# Editing a minibinder against a peptidyl-prolyl cis-trans isomerase

The target was a peptidyl-prolyl cis-trans isomerase from Hymenobacteraceae.

Target sequence: MQQLLKRSALWQLLLAFSFLLGLTSCGDEPDPYDPYANYDYEAQAKADDAMIQAYFKANNITDTVKTASGLYYKVLKPGTGAKPVAGQKVSVHYIGKLVQNEYVFDSSWKRVYPFEFQVGAGKVIKGWDEGLPLMQEGEKAILFIPSHLGYGPVGSYPSIPSGAPLMFEVDLLDIL

Starting minibinder sequence: QIFSLEPSKERLREEMRQLKEDNGIDDEEMFQRFMRKLEDAENPQEAVQVMGSYRTYVERELQQ

The predicted pose of the binder on its target:
Amino acid sequence: MQQLLKRSALWQLLLAFSFLLGLTSCGDEPDPYDPYANYDYEAQAKADDAMIQAYFKANNITDTVKTASGLYYKVLKPGTGAKPVAGQKVSVHYIGKLVQNEYVFDSSWKRVYPFEFQVGAGKVIKGWDEGLPLMQEGEKAILFIPSHLGYGPVGSYPSIPSGAPLMFEVDLLDIL
Amino acid sequence: QIFSLEPSKERLREEMRQLKEDNGIDDEEMFQRFMRKLEDAENPQEAVQVMGSYRTYVERELQQ
Repeated sequence: MQQLLKRSALWQLLLAFSFLLGLTSCGDEPDPYDPYANYDYEAQAKADDAMIQAYFKANNITDTVKTASGLYYKVLKPGTGAKPVAGQKVSVHYIGKLVQNEYVFDSSWKRVYPFEFQVGAGKVIKGWDEGLPLMQEGEKAILFIPSHLGYGPVGSYPSIPSGAPLMFEVDLLDIL
Repeated sequence: QIFSLEPSKERLREEMRQLKEDNGIDDEEMFQRFMRKLEDAENPQEAVQVMGSYRTYVERELQQ
């Protein structure tokens, strides 16, 4: 009798433990293929910021605004219109470059139409979703984007290496 | 546009297909799991992370 109770209690504990693990593990499972599971994001953010600051020094850039996320923003030509808010569609022209060597990886100026996107909706990299709301309609600005607001440790083959800070010259043409 | 979500997904879908074909990967079920994760990505950084993970999967398959 006592051996049967001990076996039953142990079996019930094993079932309860499995049930709790099943309920609590949803959405938290690690990606067994993530090559960057041990990536040092703090060290990379410091390196990114140092590279952006070195670019400022080399180019006599002294009047940038730094956000809490590490984004840098500089007005090149002021606008007179409203600032876009999350959910609004905007029309822009841009030139995107690597901070490290000024390699141009993308530009809307080589296309027939400006680029349109919905702000704050994840339709673009995080640095753009944060940066565009800082701008007025009609403004030209440059955004300096640390890699954690861009493509992080993965990069974007072939043009954007791992841990690459980006800079974008952006003309905010219209809030649509 | 390399920094925007839908063009990133379009480019990465083709890259994933090409990587599977170039390396003779036969596991269609696993390929479709990664493709669904790519389609479910909510921003460009998530999309490139899925592609990074697929590359690791392929590398491990080639070592077997």

All structures and changes in binding described here were predicted by computation rather than measured.

## V48L+S53F

Both edits lay in binder helix 3, where V48 rested against target Y151 and V154, and S53 hydrogen-bonded to target D31 and touched Y33. The variant was predicted to be deleterious, and the starting design remained the parent. No reliable binding pose emerged. The larger side chains may have crowded the interface, and phenylalanine could not replace the serine's hydrogen bond, but neither edit was tested alone.

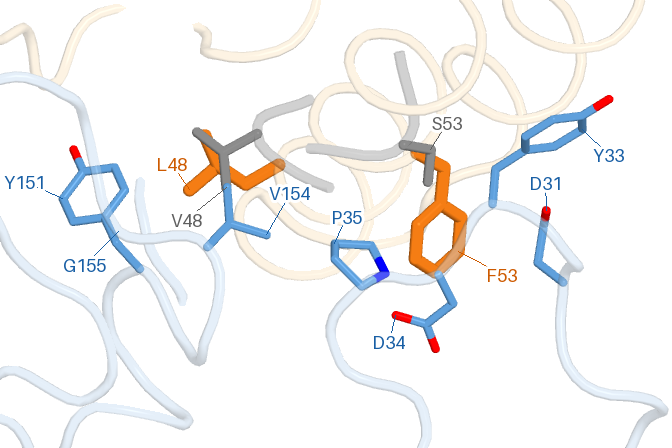
V48L+S53F, with old side chains in gray, new ones in orange, and target residues, including D31, Y33, Y151 and V154, in blue. These views use one predicted model apiece and draw its polar contacts as dashes; the text follows the consensus of the predictions, so the two can differ.

## Q49R

Binder Q49, in helix 3, hydrogen-bonded to target D34. Replacing it with arginine was predicted to be neutral, so the parent was kept. R49 formed a salt bridge with target D34 and lay against Y36. The charges were complementary, but the new contacts brought no clear advantage in this parent.

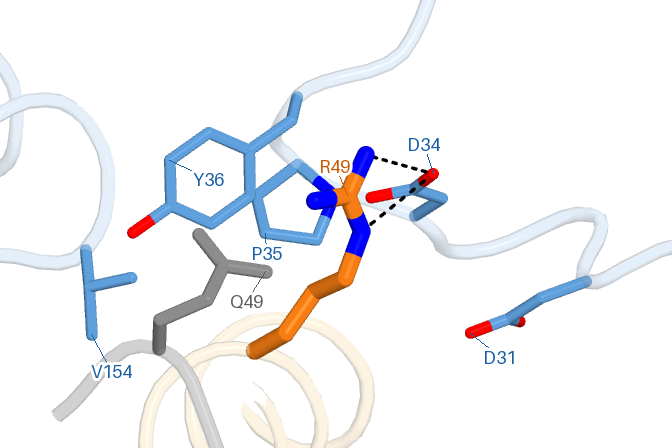
Q49R beside target D34, P35 and Y36.

## Q1H+E42S+R60W

Binder Q1 touched target F115, loop residue E42 grazed target A121 and G122, and R60 in helix 3 lay against target Y33 while hydrogen-bonding to the P32 backbone. The modelled interface deteriorated, and the edits were dropped. The variant could not be placed with confidence. Losing the arginine's hydrogen bond was one possible cause among the combined changes.

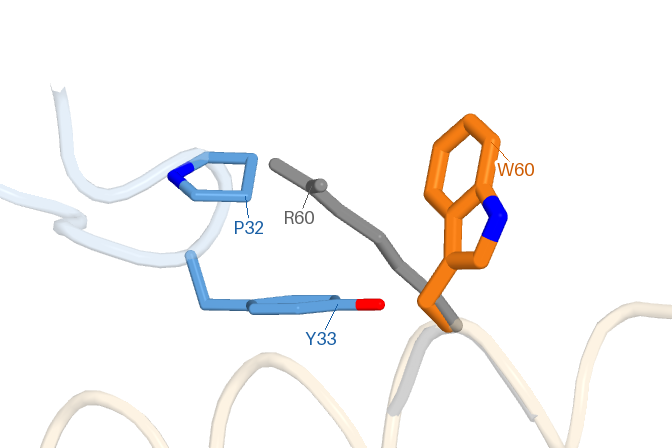
R60W near target P32 and Y33, with the variant laid onto the parent's pose.

## E15Q

In binder helix 1, E15 made only glancing contact with target Y157. Removing its charge was predicted to be neutral, and the parent stood. Q15 merely brushed target S156 and Y157, while binder L5 gained contact with target Y151. The charge seemed to matter little at so loose a contact.

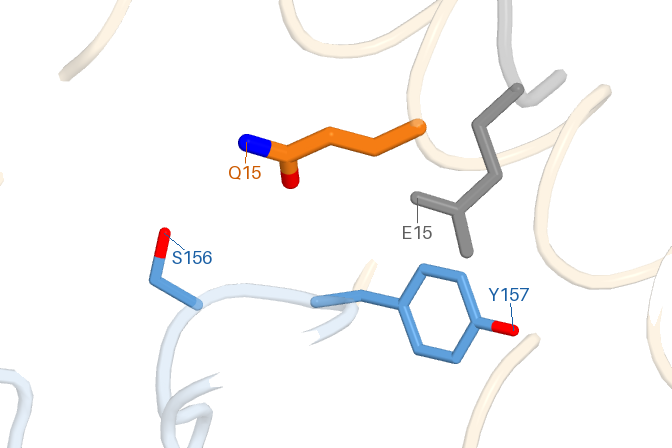
E15Q with target S156 and Y157.

## Q1W+Y57V

Binder Q1 sat against target F115, and Y57 in helix 3 against target Y33. The pair of edits was predicted to be deleterious and was discarded. With no dependable pose, the cause remained uncertain: valine may have been too short to reach target Y33, or tryptophan too bulky for the binder's N-terminus.

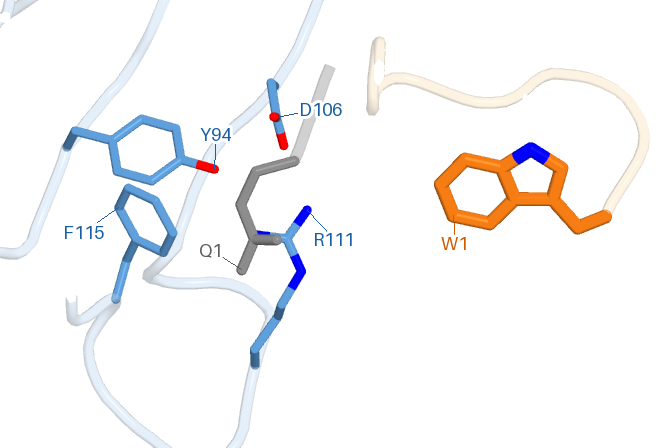
Q1W laid onto the parent's pose, among target Y94, D106, R111 and F115.

## I2Y+F3L+E15Q

In the binder's N-terminal loop, I2 touched target F105, D106, S156 and I160, while F3 occupied a pocket of target Y94, F115, V124, I125, W128 and F168. Binder E15 skimmed target Y157. The modelled interface improved greatly, and this variant became the parent.

Y2 reached target P158 and S159, hydrogen-bonding to both the side chain and backbone of S159. L3 retained the pocket contacts and the backbone bonds to target I125 and Y151, and added a backbone bond to D106. Binder Q15 and R11 both bonded to the target Y157 backbone, and binder Q1 gained contact with target R111. Tyrosine plausibly suited its partly polar site by offering both a ring and a hydroxyl, while leucine may have let the backbone settle better. No single edit could be credited, although E15Q alone had been neutral.

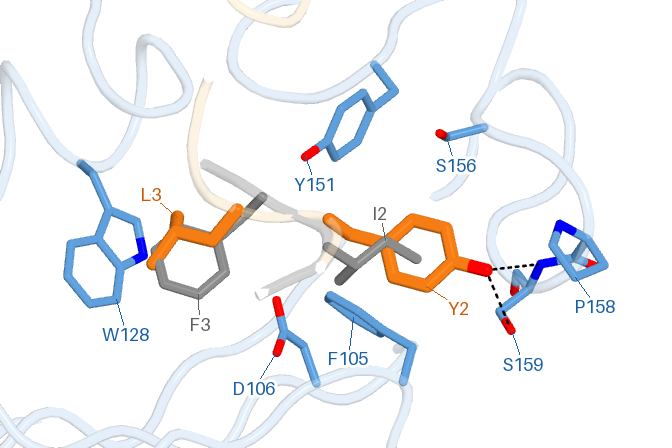
I2Y and F3L with target F105, D106, W128, Y151, P158 and S159.

## L3I+Q49M+E61Q

Binder L3 filled the hydrophobic pocket; in helix 3, Q49 bonded to target D34 and E61 had no lasting target contact. This combination was predicted to be strongly deleterious, leaving the parent unchanged.

I3 stayed in the pocket but lost contact with target V124 and its backbone bonds to target D106 and Y151. M49 traded the D34 bond for contact with target Y36 and V154, Q61 stayed free, and binder R11 lost its bond to target Y157. Isoleucine branches next to the backbone and may have disturbed its alignment, though the lost polar contact at binder position 49 could also have contributed.

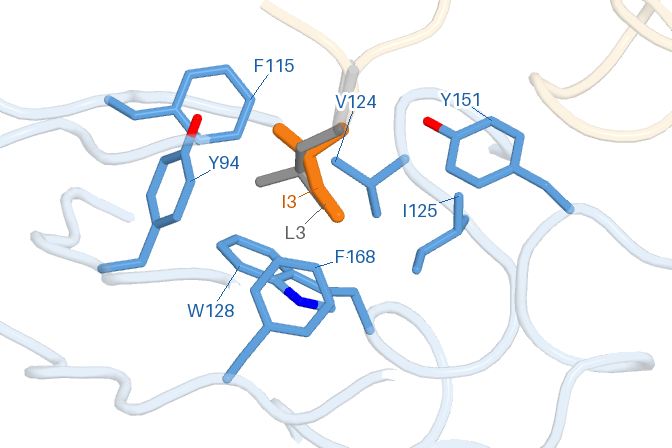
L3I among target Y94, F115, V124, I125, W128, Y151 and F168.

## Y2I+L3P+P44E

Binder Y2 bonded to target S159, L3 sat in the pocket, and P44 in helix 3 rested on target V124 and I125. The modelled interface deteriorated sharply, and none of the edits was kept.

The binder shifted, leaving I2 against target F115, P3 against target Y94, R111 and F115, and E44 without a stable partner. The backbone bonds from binder positions 2, 3 and 5 disappeared. Proline lacks a backbone NH to donate, and glutamate is poorly suited to a hydrophobic patch, so either could have compounded the loss of the tyrosine.

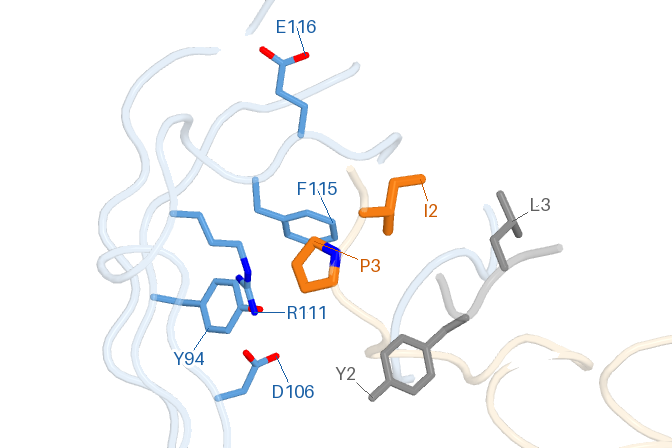
Y2I and L3P near target Y94, D106, R111 and F115, with the parent laid onto the new pose.

## V50T

Binder V50, in helix 3, made no persistent contact with the target. Threonine was predicted to be neutral and was not adopted. T50 also stayed out of the interface, which probably explained the tolerance. A salt bridge appeared between binder K37 and target D31 without evident benefit.

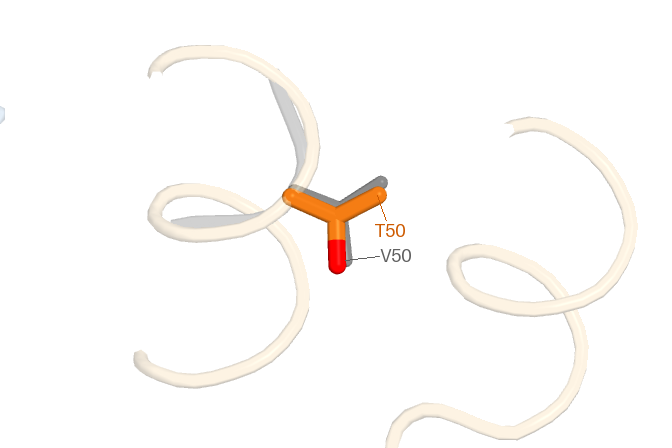
V50T, with no target residue close enough to be drawn.

## R33V+F34E

In binder helix 2, R33 had no regular target partner, whereas F34 leaned on target Y33. The edits were predicted to be deleterious, and the parent was retained. Neither new residue engaged the target, and binder T56 lost its bond to the target Y33 backbone. Replacing an aromatic contact with a charge was a likely cause, although valine also tends to weaken helices.

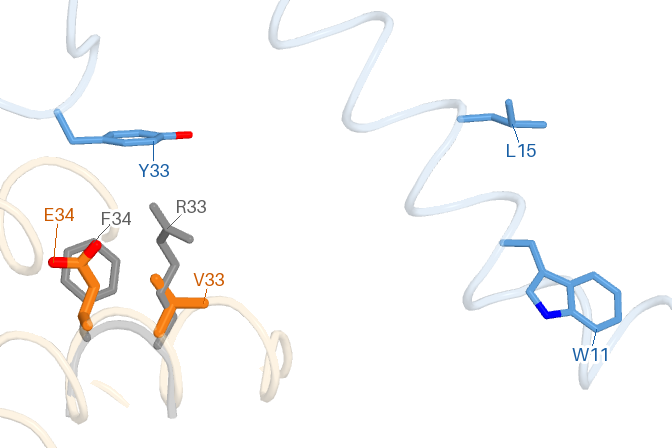
R33V+F34E with target W11, L15 and Y33.

## E29F

Binder E29 lay in helix 2 without any sustained target contact. With phenylalanine there, the modelled interface deteriorated, and the edit was dropped. F29 found no steady partner either, so the contacts did not explain the result.

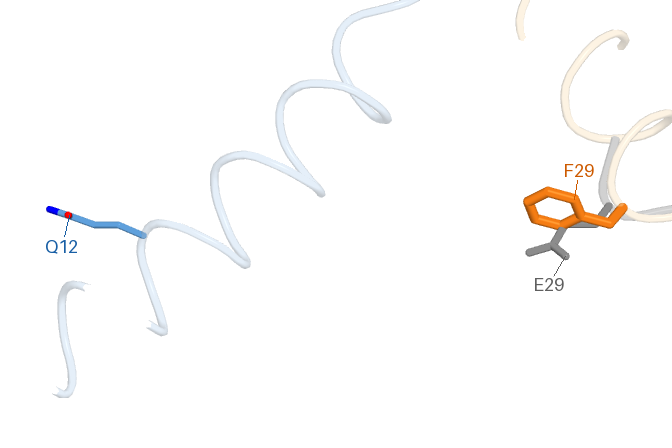
E29F with target Q12.

## Y2L

Binder Y2 lay against target F105, S156 and P158 to I160, hydrogen-bonding to S159 and, through its own backbone, to D106 and Y151. Leucine was predicted to be strongly deleterious, so tyrosine stayed.

L2 only touched target D106 and kept the backbone bond to Y151. The pose moved, and binder L3 lost its bond to target D106 and its packing against I125. New contacts from binder Q18 and L19 to target Y157 did not compensate. This single edit suggested that the tyrosine positioned the whole N-terminal loop, a job for which hydrophobicity alone was insufficient.

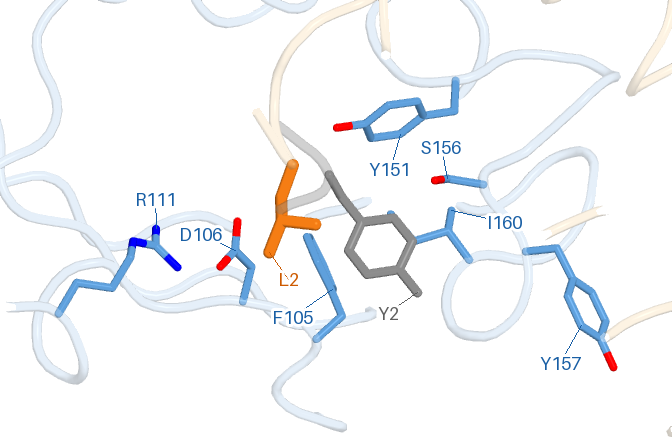
Y2L with target F105, D106, Y151, S156 and I160.

## S4N+Q49R+R60Q

Binder S4, in the N-terminal loop, touched target F115; Q49 bonded to target D34; and R60 engaged target P32 and Y33. The modelled interface deteriorated severely, and the variant was set aside.

R49 formed a salt bridge with target D34, but N4 left target F115, and Q60 kept target Y33 while losing the P32 bond. In the shifted pose, binder Y2 lost its backbone bond to target D106. Since Q49R had earlier been neutral, S4N and R60Q were the likelier causes.

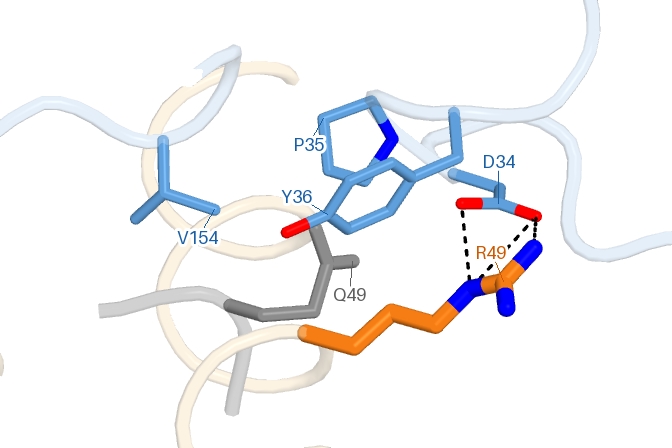
Q49R, one of this variant's edits, with target D34, P35, Y36 and V154.

## Q49R

Binder Q49, still hydrogen-bonded to target D34, was now the only residue changed. The edit was predicted to be beneficial, and the variant became the parent.

R49 paired with the charge of target D34 and lay along P35 and Y36, apparently outweighing a lost bond between binder T56 and the target Y33 backbone. The same edit had made that salt bridge in the starting design without benefit. The intervening I2Y+F3L+E15Q may have positioned the binder to use the arginine better, a reminder that an edit's value can depend on its parent.

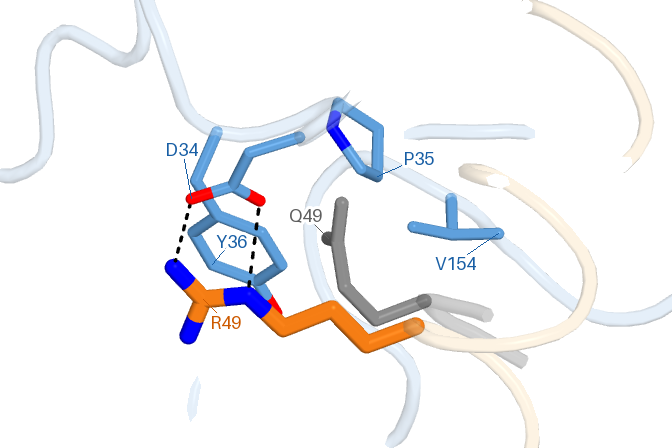
Q49R with target D34, P35, Y36 and V154.

## E42D

Binder E42, in the loop before helix 3, lightly brushed target A121 and G122. Shortening it to aspartate was predicted to be neutral, and the parent was unchanged. D42 kept the same charge and marginal contacts, so there was probably little to gain or lose.

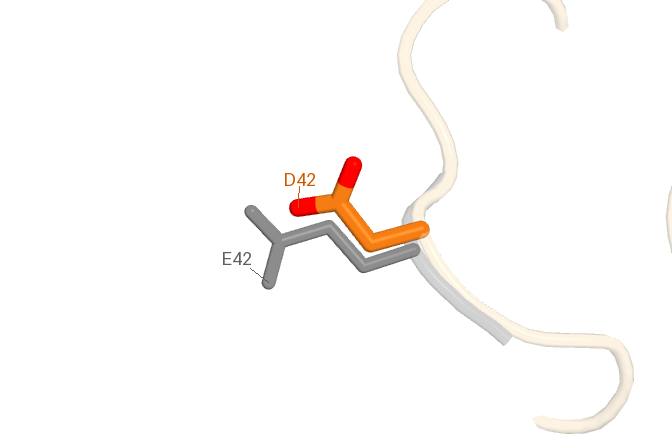
E42D, with no target residue near enough to be shown.

## P7G+R33Q

Neither binder P7 in helix 1 nor R33 in helix 2 consistently touched the target. The modelled interface improved, and both edits were carried forward.

G7 and Q33 made no steady target contacts themselves, but hydrogen bonds appeared from binder Q1 to target Y94 and from binder Q45 to the target H148 backbone. The effect seemed indirect. Glycine may have allowed the nearby N-terminal loop to adjust, though the contributions of the two edits were not separated.

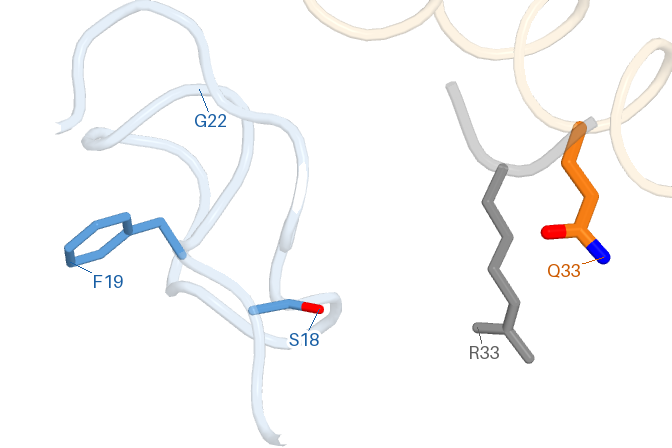
R33Q with target S18, F19 and G22.

## The final design and what the target favored

The best design carried I2Y+F3L+P7G+E15Q+R33Q+Q49R. Its interface was confidently modelled and predicted to be far better than that of the starting design.

Final sequence: QYLSLEGSKERLREQMRQLKEDNGIDDEEMFQQFMRKLEDAENPQEAVRVMGSYRTYVERELQQ

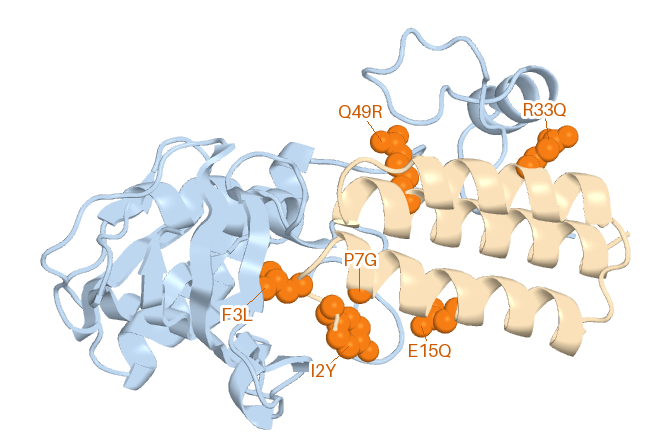
The final complex, with the target in pale blue, the binder in pale orange, and side chains that differ from the start as orange spheres.

Above all, the predictions favored a well-seated N-terminal loop. Binder position 2 did best with tyrosine, which combined packing against target F105 and I160 with hydrogen bonds to S159. Position 3 suited a hydrophobic residue, leucine in the best design, in the pocket around target W128. Binder S4 lay against target F115, and backbone bonds to target D106, K123, I125 and Y151 held this stretch in place.

Along helix 3, the favored design kept compact nonpolar P44 and V48 against the target's hydrophobic surface, with a positive R49 opposite target D34. Binder F34, S53, T56, Y57 and R60 surrounded target Y33, with S53 and R60 also supplying hydrogen bonds.

The predictions argued directly against leucine at binder position 2 and phenylalanine at 29. With less certainty, because the edits came in groups, they disfavored isoleucine or proline at 3, extra bulk at 1, 4, 48 or 53, acidic residues at 34 or 44, and replacing Y57 or R60.